# Designing a minibinder for a hemerythrin-like protein

The target is a hemerythrin-like domain-containing protein from Bacteroidota.

Target sequence: MSQTTLSEKRVHMADLHSDHQLWLNTLRFCKDEIGIFDKRMEDIARRNTGREVMAELEHFQNRYIREREVIDELRHDIKQHENHLEKFAMDHPVASDHVLFTDHQGLRDRIHTFEKLYHELKVEFMRWLADRM

Starting binder: MIDELIEAYENQDMRAIHRILDDIADRAVRGELSDETLRRAQSMVEILSDGIALLLRRRRASQ

Modelled complex:
């Protein structure tokens, strides 16, 4: 039973690391994607767009600024958690830290919330582009 | 049609993207799309082209 618990623990730690890499890759993609949307919005602004459409455009620009801030905060917190995980594994090769797993679940919830809200923003934005442009 | 294309992009469903773009092109050649629909499709294709290039770059990096 002790052997099974150690094997299960090693698999669980690898899963946490794998999650961190997946989340960092996802966030990098989202940040690059916002860069594409920002460039598109700048091009629209240069076309001497009417006042009403410009107000709507500025609203989307501000929402994507907020998303960049969320992305940067999440990336920072994931990297800090990855550092803690690596340090813990080095110092305690057979022990488990319940706080590390609890903090990981908190990060997972924040990533899920970000993905949901960012998806909704993108769909709204792309529909707005189709309607106004 | 445009909503379907947005959904396909968000799901990273390359087969659906390809099918929808083919249908748009086919209808355009037959003169079945209004000028407004064509402008909307062009706008979406422009942003999707950059987004698809980004997706392909990400898949290569994760391999």

All structures and binding effects described here are computed, and none has been measured.

## Round 1

Three swaps are made in the binder: I to P at position 2, D to P at position 3 and M to Q at position 44. In helix 1, I2 grazes target A130 and D3 forms a salt bridge with target R127; in helix 3, M44 rests on target M126.

The calculation strongly disfavors the variant and finds no reliable pose. Proline may disturb helix 1, the salt bridge loses its acid, and glutamine is polar for a methionine partner, but these effects cannot be separated.

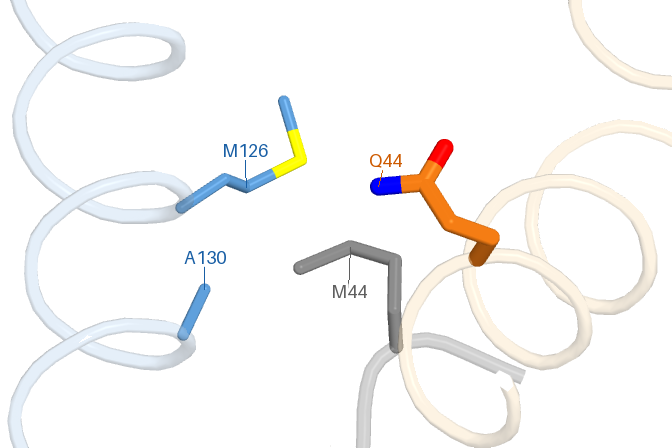
M to Q at position 44, overlaid on the parent's pose, with the old side chain gray, the new one orange and target M126 and A130 blue. These views use one predicted model apiece and draw its polar contacts as dashes; only those that persist from model to model count as bonds in the text.

## Round 2

The starting design receives R to Q at position 40, S to A at position 43 and M to L at position 44. Binder R40 touches target A130 and hydrogen-bonds to its backbone, S43 hydrogen-bonds to the target's own R40, and M44 meets target M126.

This variant is predicted to bind far better and becomes the parent. Q40 stays against target A130, A43 meets target M133, and L44 spans target M126 and A130. Binder R39 and I47 gain contacts with target M133 and L129, respectively. Broader nonpolar packing probably outweighs the lost hydrogen bonds, though no single swap can claim the gain.

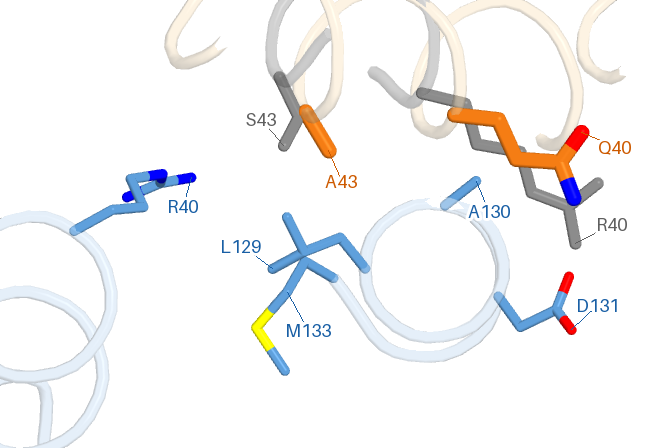
R to Q at position 40 and S to A at position 43, near target R40, A130 and M133.

## Round 3

The swap is L to P at position 44, where leucine lies against target M126 and A130.

Predicted binding is much worse, with no dependable placement. Proline lacks the backbone NH that a helix needs and has less reach than leucine, so it probably harms both helix 3 and its packing.

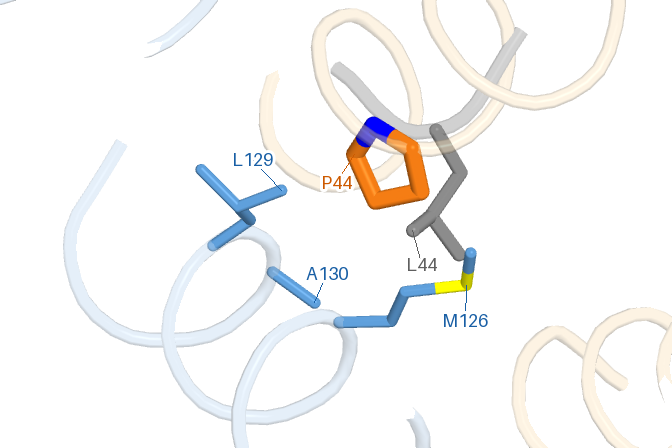
L to P at position 44, beside target M126, L129 and A130.

## Round 4

L to I at position 5 alters a helix 1 residue with no lasting target contact.

The swap is strongly disfavored by the calculation. I5 also stays clear of the target, yet binder R39 leaves target M133 and R58 loses a hydrogen bond to the backbone of target N25. Direct contacts at position 5 offer no explanation; the altered branching may shift the binder's own helices.

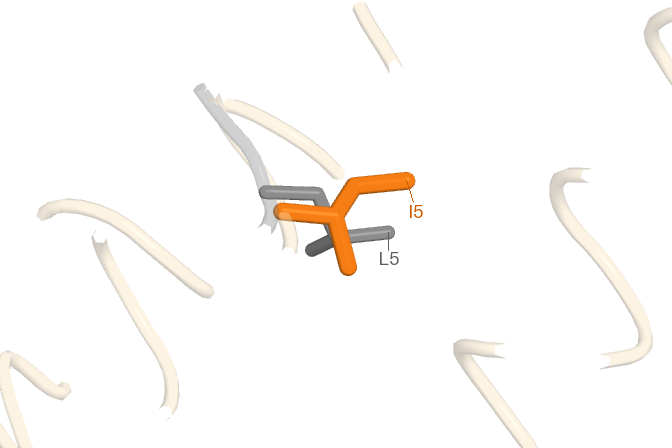
L to I at position 5, with no target residue close enough to show.

## Round 5

This round combines I to F at position 6, Q to E at position 40 and L to D at position 54. I6 nestles among target V123, M126 and R127, Q40 touches target A130, and L54 lies across target F29, D32, E33 and I36.

The combination is predicted to bind far worse, and its pose is uncertain. Aspartate could be repelled by target D32 and E33, phenylalanine could crowd its site, and the charge at position 40 could also contribute.

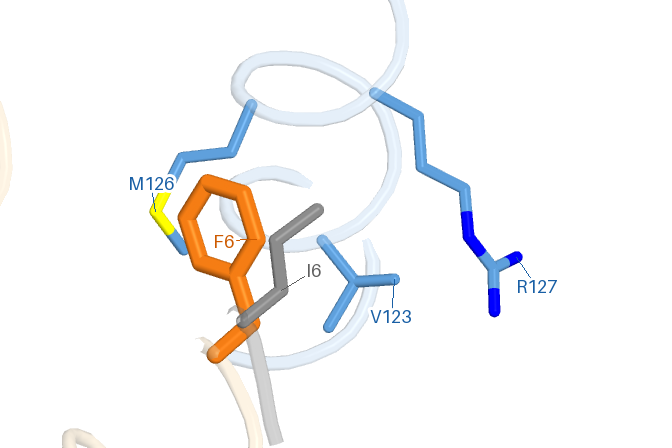
I to F at position 6, overlaid on the parent's pose near target V123, M126 and R127.

## Round 6

Q to E at position 40 is now made alone, replacing the amide that rests on target A130.

The calculation strongly disfavors it, leaving no trustworthy pose. The two side chains are nearly the same shape, so charge is the likely cause. A carboxylate may sit poorly near target D131 and the backbone carbonyls at the end of that helix.

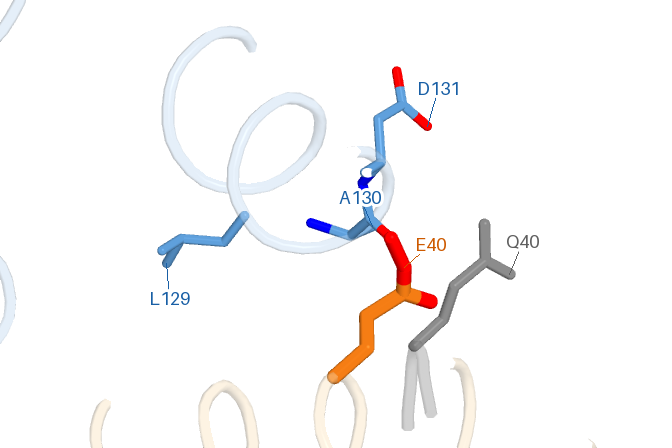
Q to E at position 40, beside target L129, A130 and D131.

## Round 7

The swaps are Y to E at position 9 and Q to A at position 12. Y9 lies against target E33 and M126 and hydrogen-bonds to that glutamate, while Q12, in a loop, brushes target F29.

Much worse binding is predicted, without a settled pose. The likelier cause is position 9, where an aromatic hydrogen-bond donor gives way to an acid facing another acid, although the swaps are not tested apart.

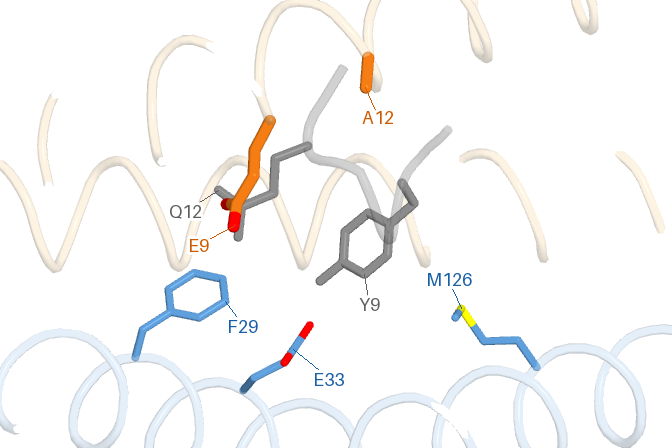
Y to E at position 9 and Q to A at position 12, overlaid on the parent's pose near target F29, E33 and M126.

## Round 8

L to K at position 44 replaces the leucine that covers target M126 and A130.

Lysine is heavily disfavored by the calculation, which cannot place the binder reliably. It suits a helix well enough, so the probable cost is burying a charge against a nonpolar patch.

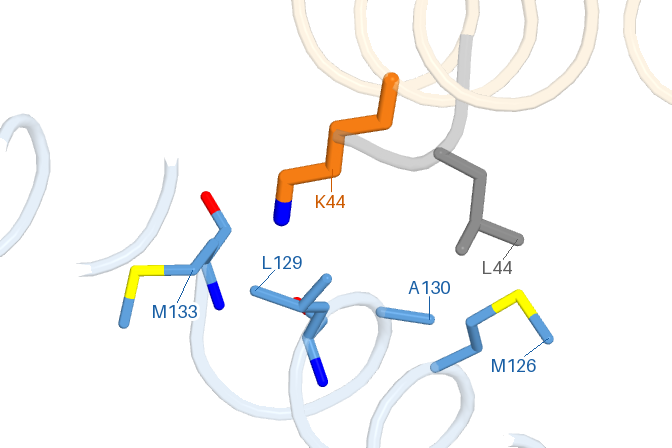
L to K at position 44, overlaid on the parent's pose near target M126, L129 and A130.

## Round 9

R to K at position 39 accompanies A to D at position 43. Both original residues touch target M133, and R39 also hydrogen-bonds to the backbone of target A130.

The pair is predicted to bind far worse, and no clear pose emerges. Lysine may not reproduce arginine's hydrogen bond, and aspartate is a poor partner for methionine; either could be responsible.

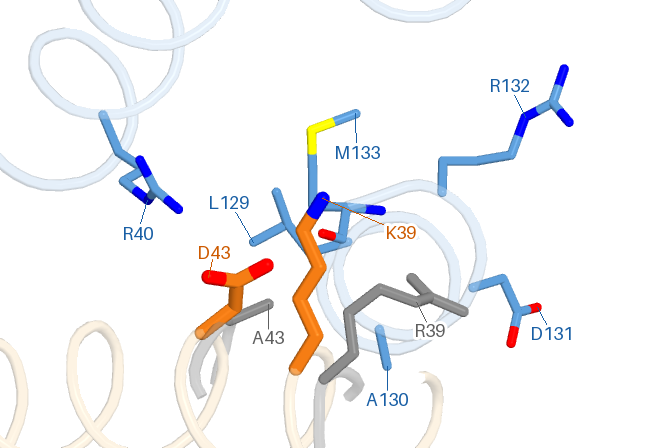
R to K at position 39 and A to D at position 43, overlaid on the parent's pose near target A130, D131 and M133.

## Round 10

Q to W at position 12 changes the loop residue that lightly touches target F29.

The calculation disfavors it by a wide margin. W12 does settle against target F29, and I47 gains target M126, but binder Y9, L44 and I47 lose their packing with target E33, M126 and F37, respectively. Binder R58 also approaches the like-charged target R28. Accommodating the large ring seems to displace the rest of the interface.

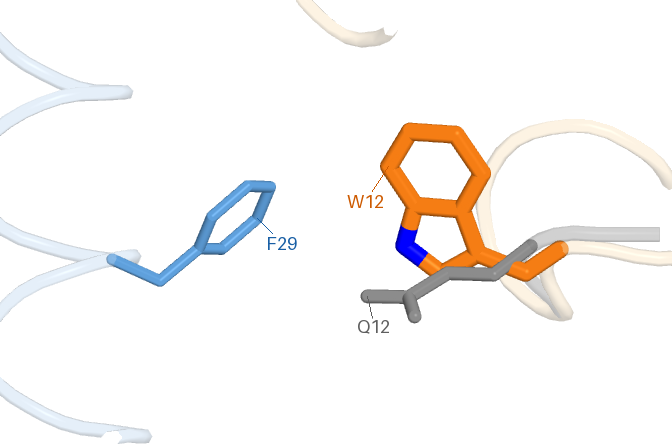
Q to W at position 12, beside target F29.

## Round 11

Helix 3 takes L to E at position 44, L to A at position 48 and R to I at position 58. L44 contacts target M126 and A130, and L48 grazes that methionine. R58 lies on target F29 and hydrogen-bonds to the backbone of target N25.

Predicted binding falls sharply, and the pose is unresolved. Glutamate may suffer as lysine does at position 44, but trimming L48 and removing the hydrogen-bonding group of R58 could matter too.

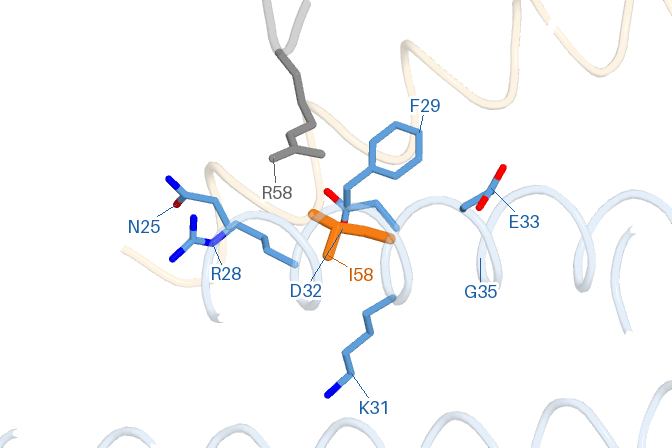
R to I at position 58, overlaid on the parent's pose near target N25, R28 and F29.

## Round 12

The swaps are I to V at position 47 and L to I at position 56. I47 sits among target F37, R40 and L129, whereas L56 has no persistent target contact.

The variant is favored by the calculation and becomes the parent. V47 keeps the same partners and I56 gains none, so the contacts do not explain the improvement. The smaller valine may fit more easily, or I56 may act within the binder.

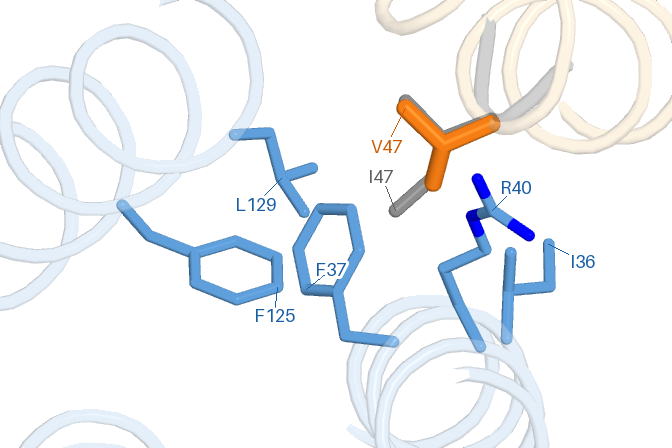
I to V at position 47, among target F37, R40 and L129.

## Round 13

Next comes E to A at position 10. This helix 1 glutamate touches target H119, K122 and M126, with a hydrogen bond to the histidine and a salt bridge to the lysine. It also lies near target E33.

Alanine is predicted to bind better and is carried forward. A10 touches only target H119, but binder E7, L44 and L48 gain packing with target V123, L129 and M126, respectively, while R39 leaves target M133. Relief from repulsion by target E33, together with closer seating, plausibly outweighs the lost polar bonds.

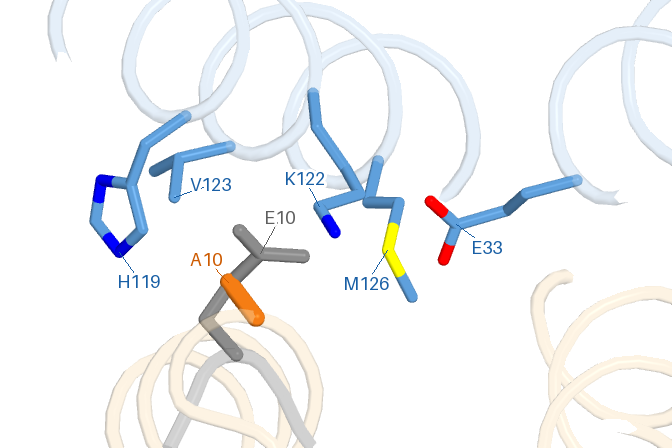
E to A at position 10, near target E33, H119, K122 and M126.

## Round 14

This round joins I to N at position 6, N to E at position 11 and A to Y at position 43. I6 contacts target V123, M126 and R127, N11 hydrogen-bonds to target H119, and A43 meets target M133.

The set is strongly disfavored by the calculation and has no credible pose. Asparagine may be too polar for its site and tyrosine too large, though neither is isolated from the other or from the new acid.

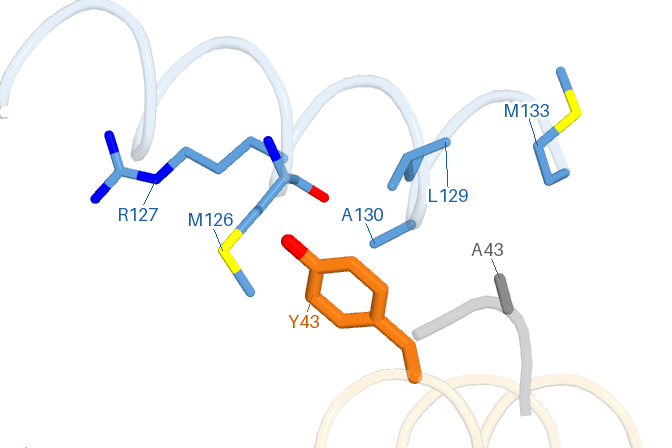
A to Y at position 43, overlaid on the parent's pose near target L129, A130 and M133.

## Round 15

The swaps are N to E at position 11, L to I at position 44 and L to A at position 54. N11 hydrogen-bonds to target H119, L44 covers target M126, L129 and A130, and L54 spans target F29, D32, E33 and I36.

The variant is predicted to bind much worse. E11 touches target H119 without the hydrogen bond, I44 keeps only target M126, and A54 scarcely reaches target I36. Binder Y9, R39 and A43 also lose contacts. Thinner packing is the likely cost, and a new salt bridge from D50 to target R40 apparently cannot repay it.

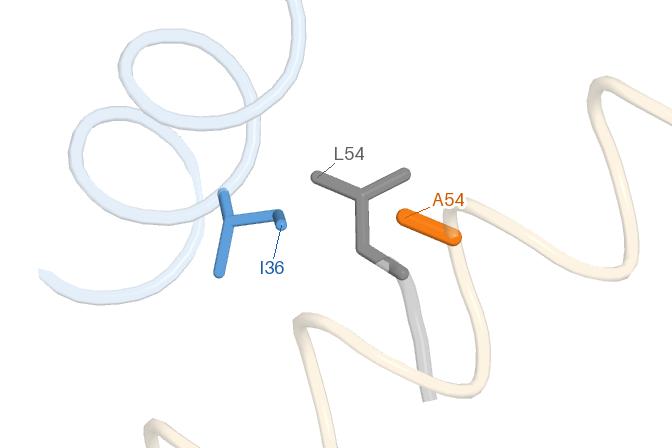
L to A at position 54, near target I36, with the parent overlaid on the variant's pose.

## Round 16

D to G at position 3 comes with D to E at position 50 and G to D at position 51. D3 pairs with target R127, D50 rests on target I36, and G51 just reaches that isoleucine.

The calculation strongly disfavors the result. G3 loses the salt bridge, E50 keeps target I36, and D51 presses against the like-charged target E33. Binder Y9 loses its hold on that glutamate and E7 leaves target V123, while A10, R39 and V47 gain contacts. The acid at position 51 is a plausible cause, though not an isolated one.

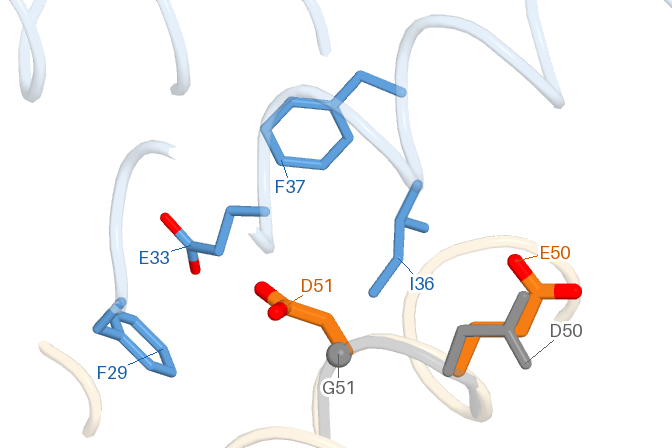
G to D at position 51 and D to E at position 50, near target E33 and I36.

## Round 17

A to E at position 10 is paired with H to L at position 18. A10 touches target H119, and H18, in helix 2, makes no regular target contact.

Binding is predicted to be worse. E10 regains its polar bonds and its proximity to target E33, while binder E7 and L44 lose target V123 and L129, respectively. Binder E46 moves away from target D43, apparently too little relief to compensate. This agrees with round 13, although L18 may contribute.

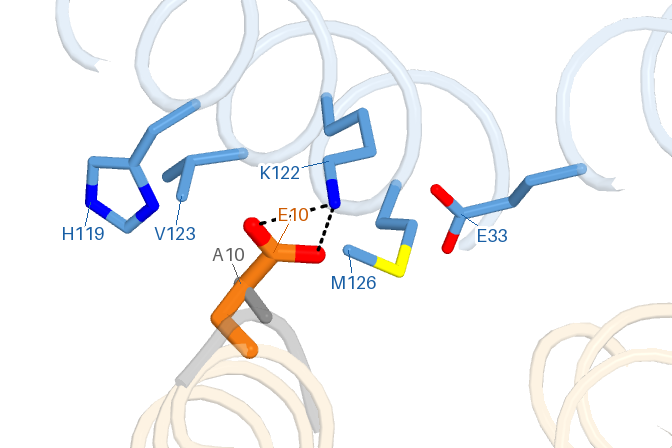
A to E at position 10, near target E33, H119 and K122.

## Round 18

I to V at position 2 shortens a side chain that skims target A130.

The calculation is essentially indifferent, and the parent is kept. V2 makes the same glancing contact, suggesting that the missing carbon matters little at this edge.

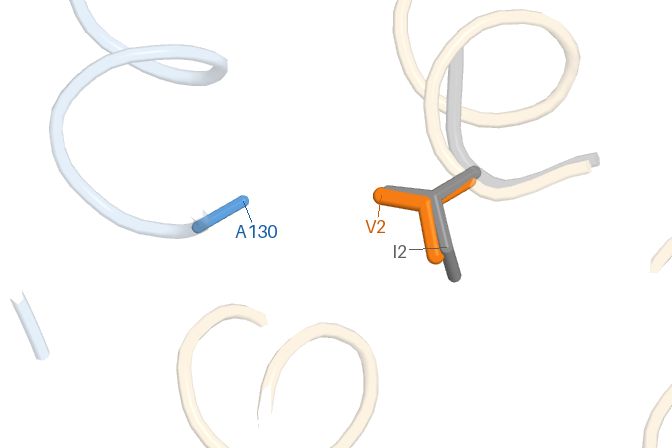
I to V at position 2, beside target A130.

## What the predictions favor

The best design comes from round 13 and is predicted to bind far better than the start, in a confidently modelled pose. Its new residues are A10, Q40, A43, L44, V47 and I56.

Final binder: MIDELIEAYANQDMRAIHRILDDIADRAVRGELSDETLRQAQALVEVLSDGIALLIRRRRASQ

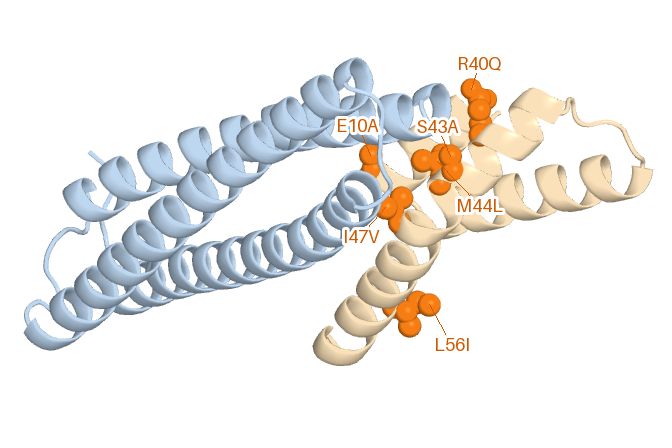
The final complex, with the target pale blue, the binder pale orange and side chains that differ from the start as orange spheres.

The predictions favor a closely fitted, largely nonpolar face on binder helices 1 and 3. Leucine at position 44 covers target M126, L129 and A130, with I6 and L48 sharing that methionine. Alanine at position 43 meets target M133, valine at position 47 meets target F37 and R40, and leucines at positions 54 and 55 cover target F29. Much of the support for these choices comes from grouped swaps or contacts alone.

Around this core, binder Y9 hydrogen-bonds to target E33, N11 to target H119, R58 to target T26, and R39 to the backbone of target A130 and D131. Binder D3 and E7 pair with target R127, and E46 with target R40. Single swaps favor neutral residues over glutamate at positions 10 and 40: alanine and glutamine, respectively.

The predictions argue against new acids near target D32, E33 or D131, charge or proline at position 44, and tryptophan at position 12. They also favor keeping leucine over isoleucine at position 5, even though it lies outside the interface.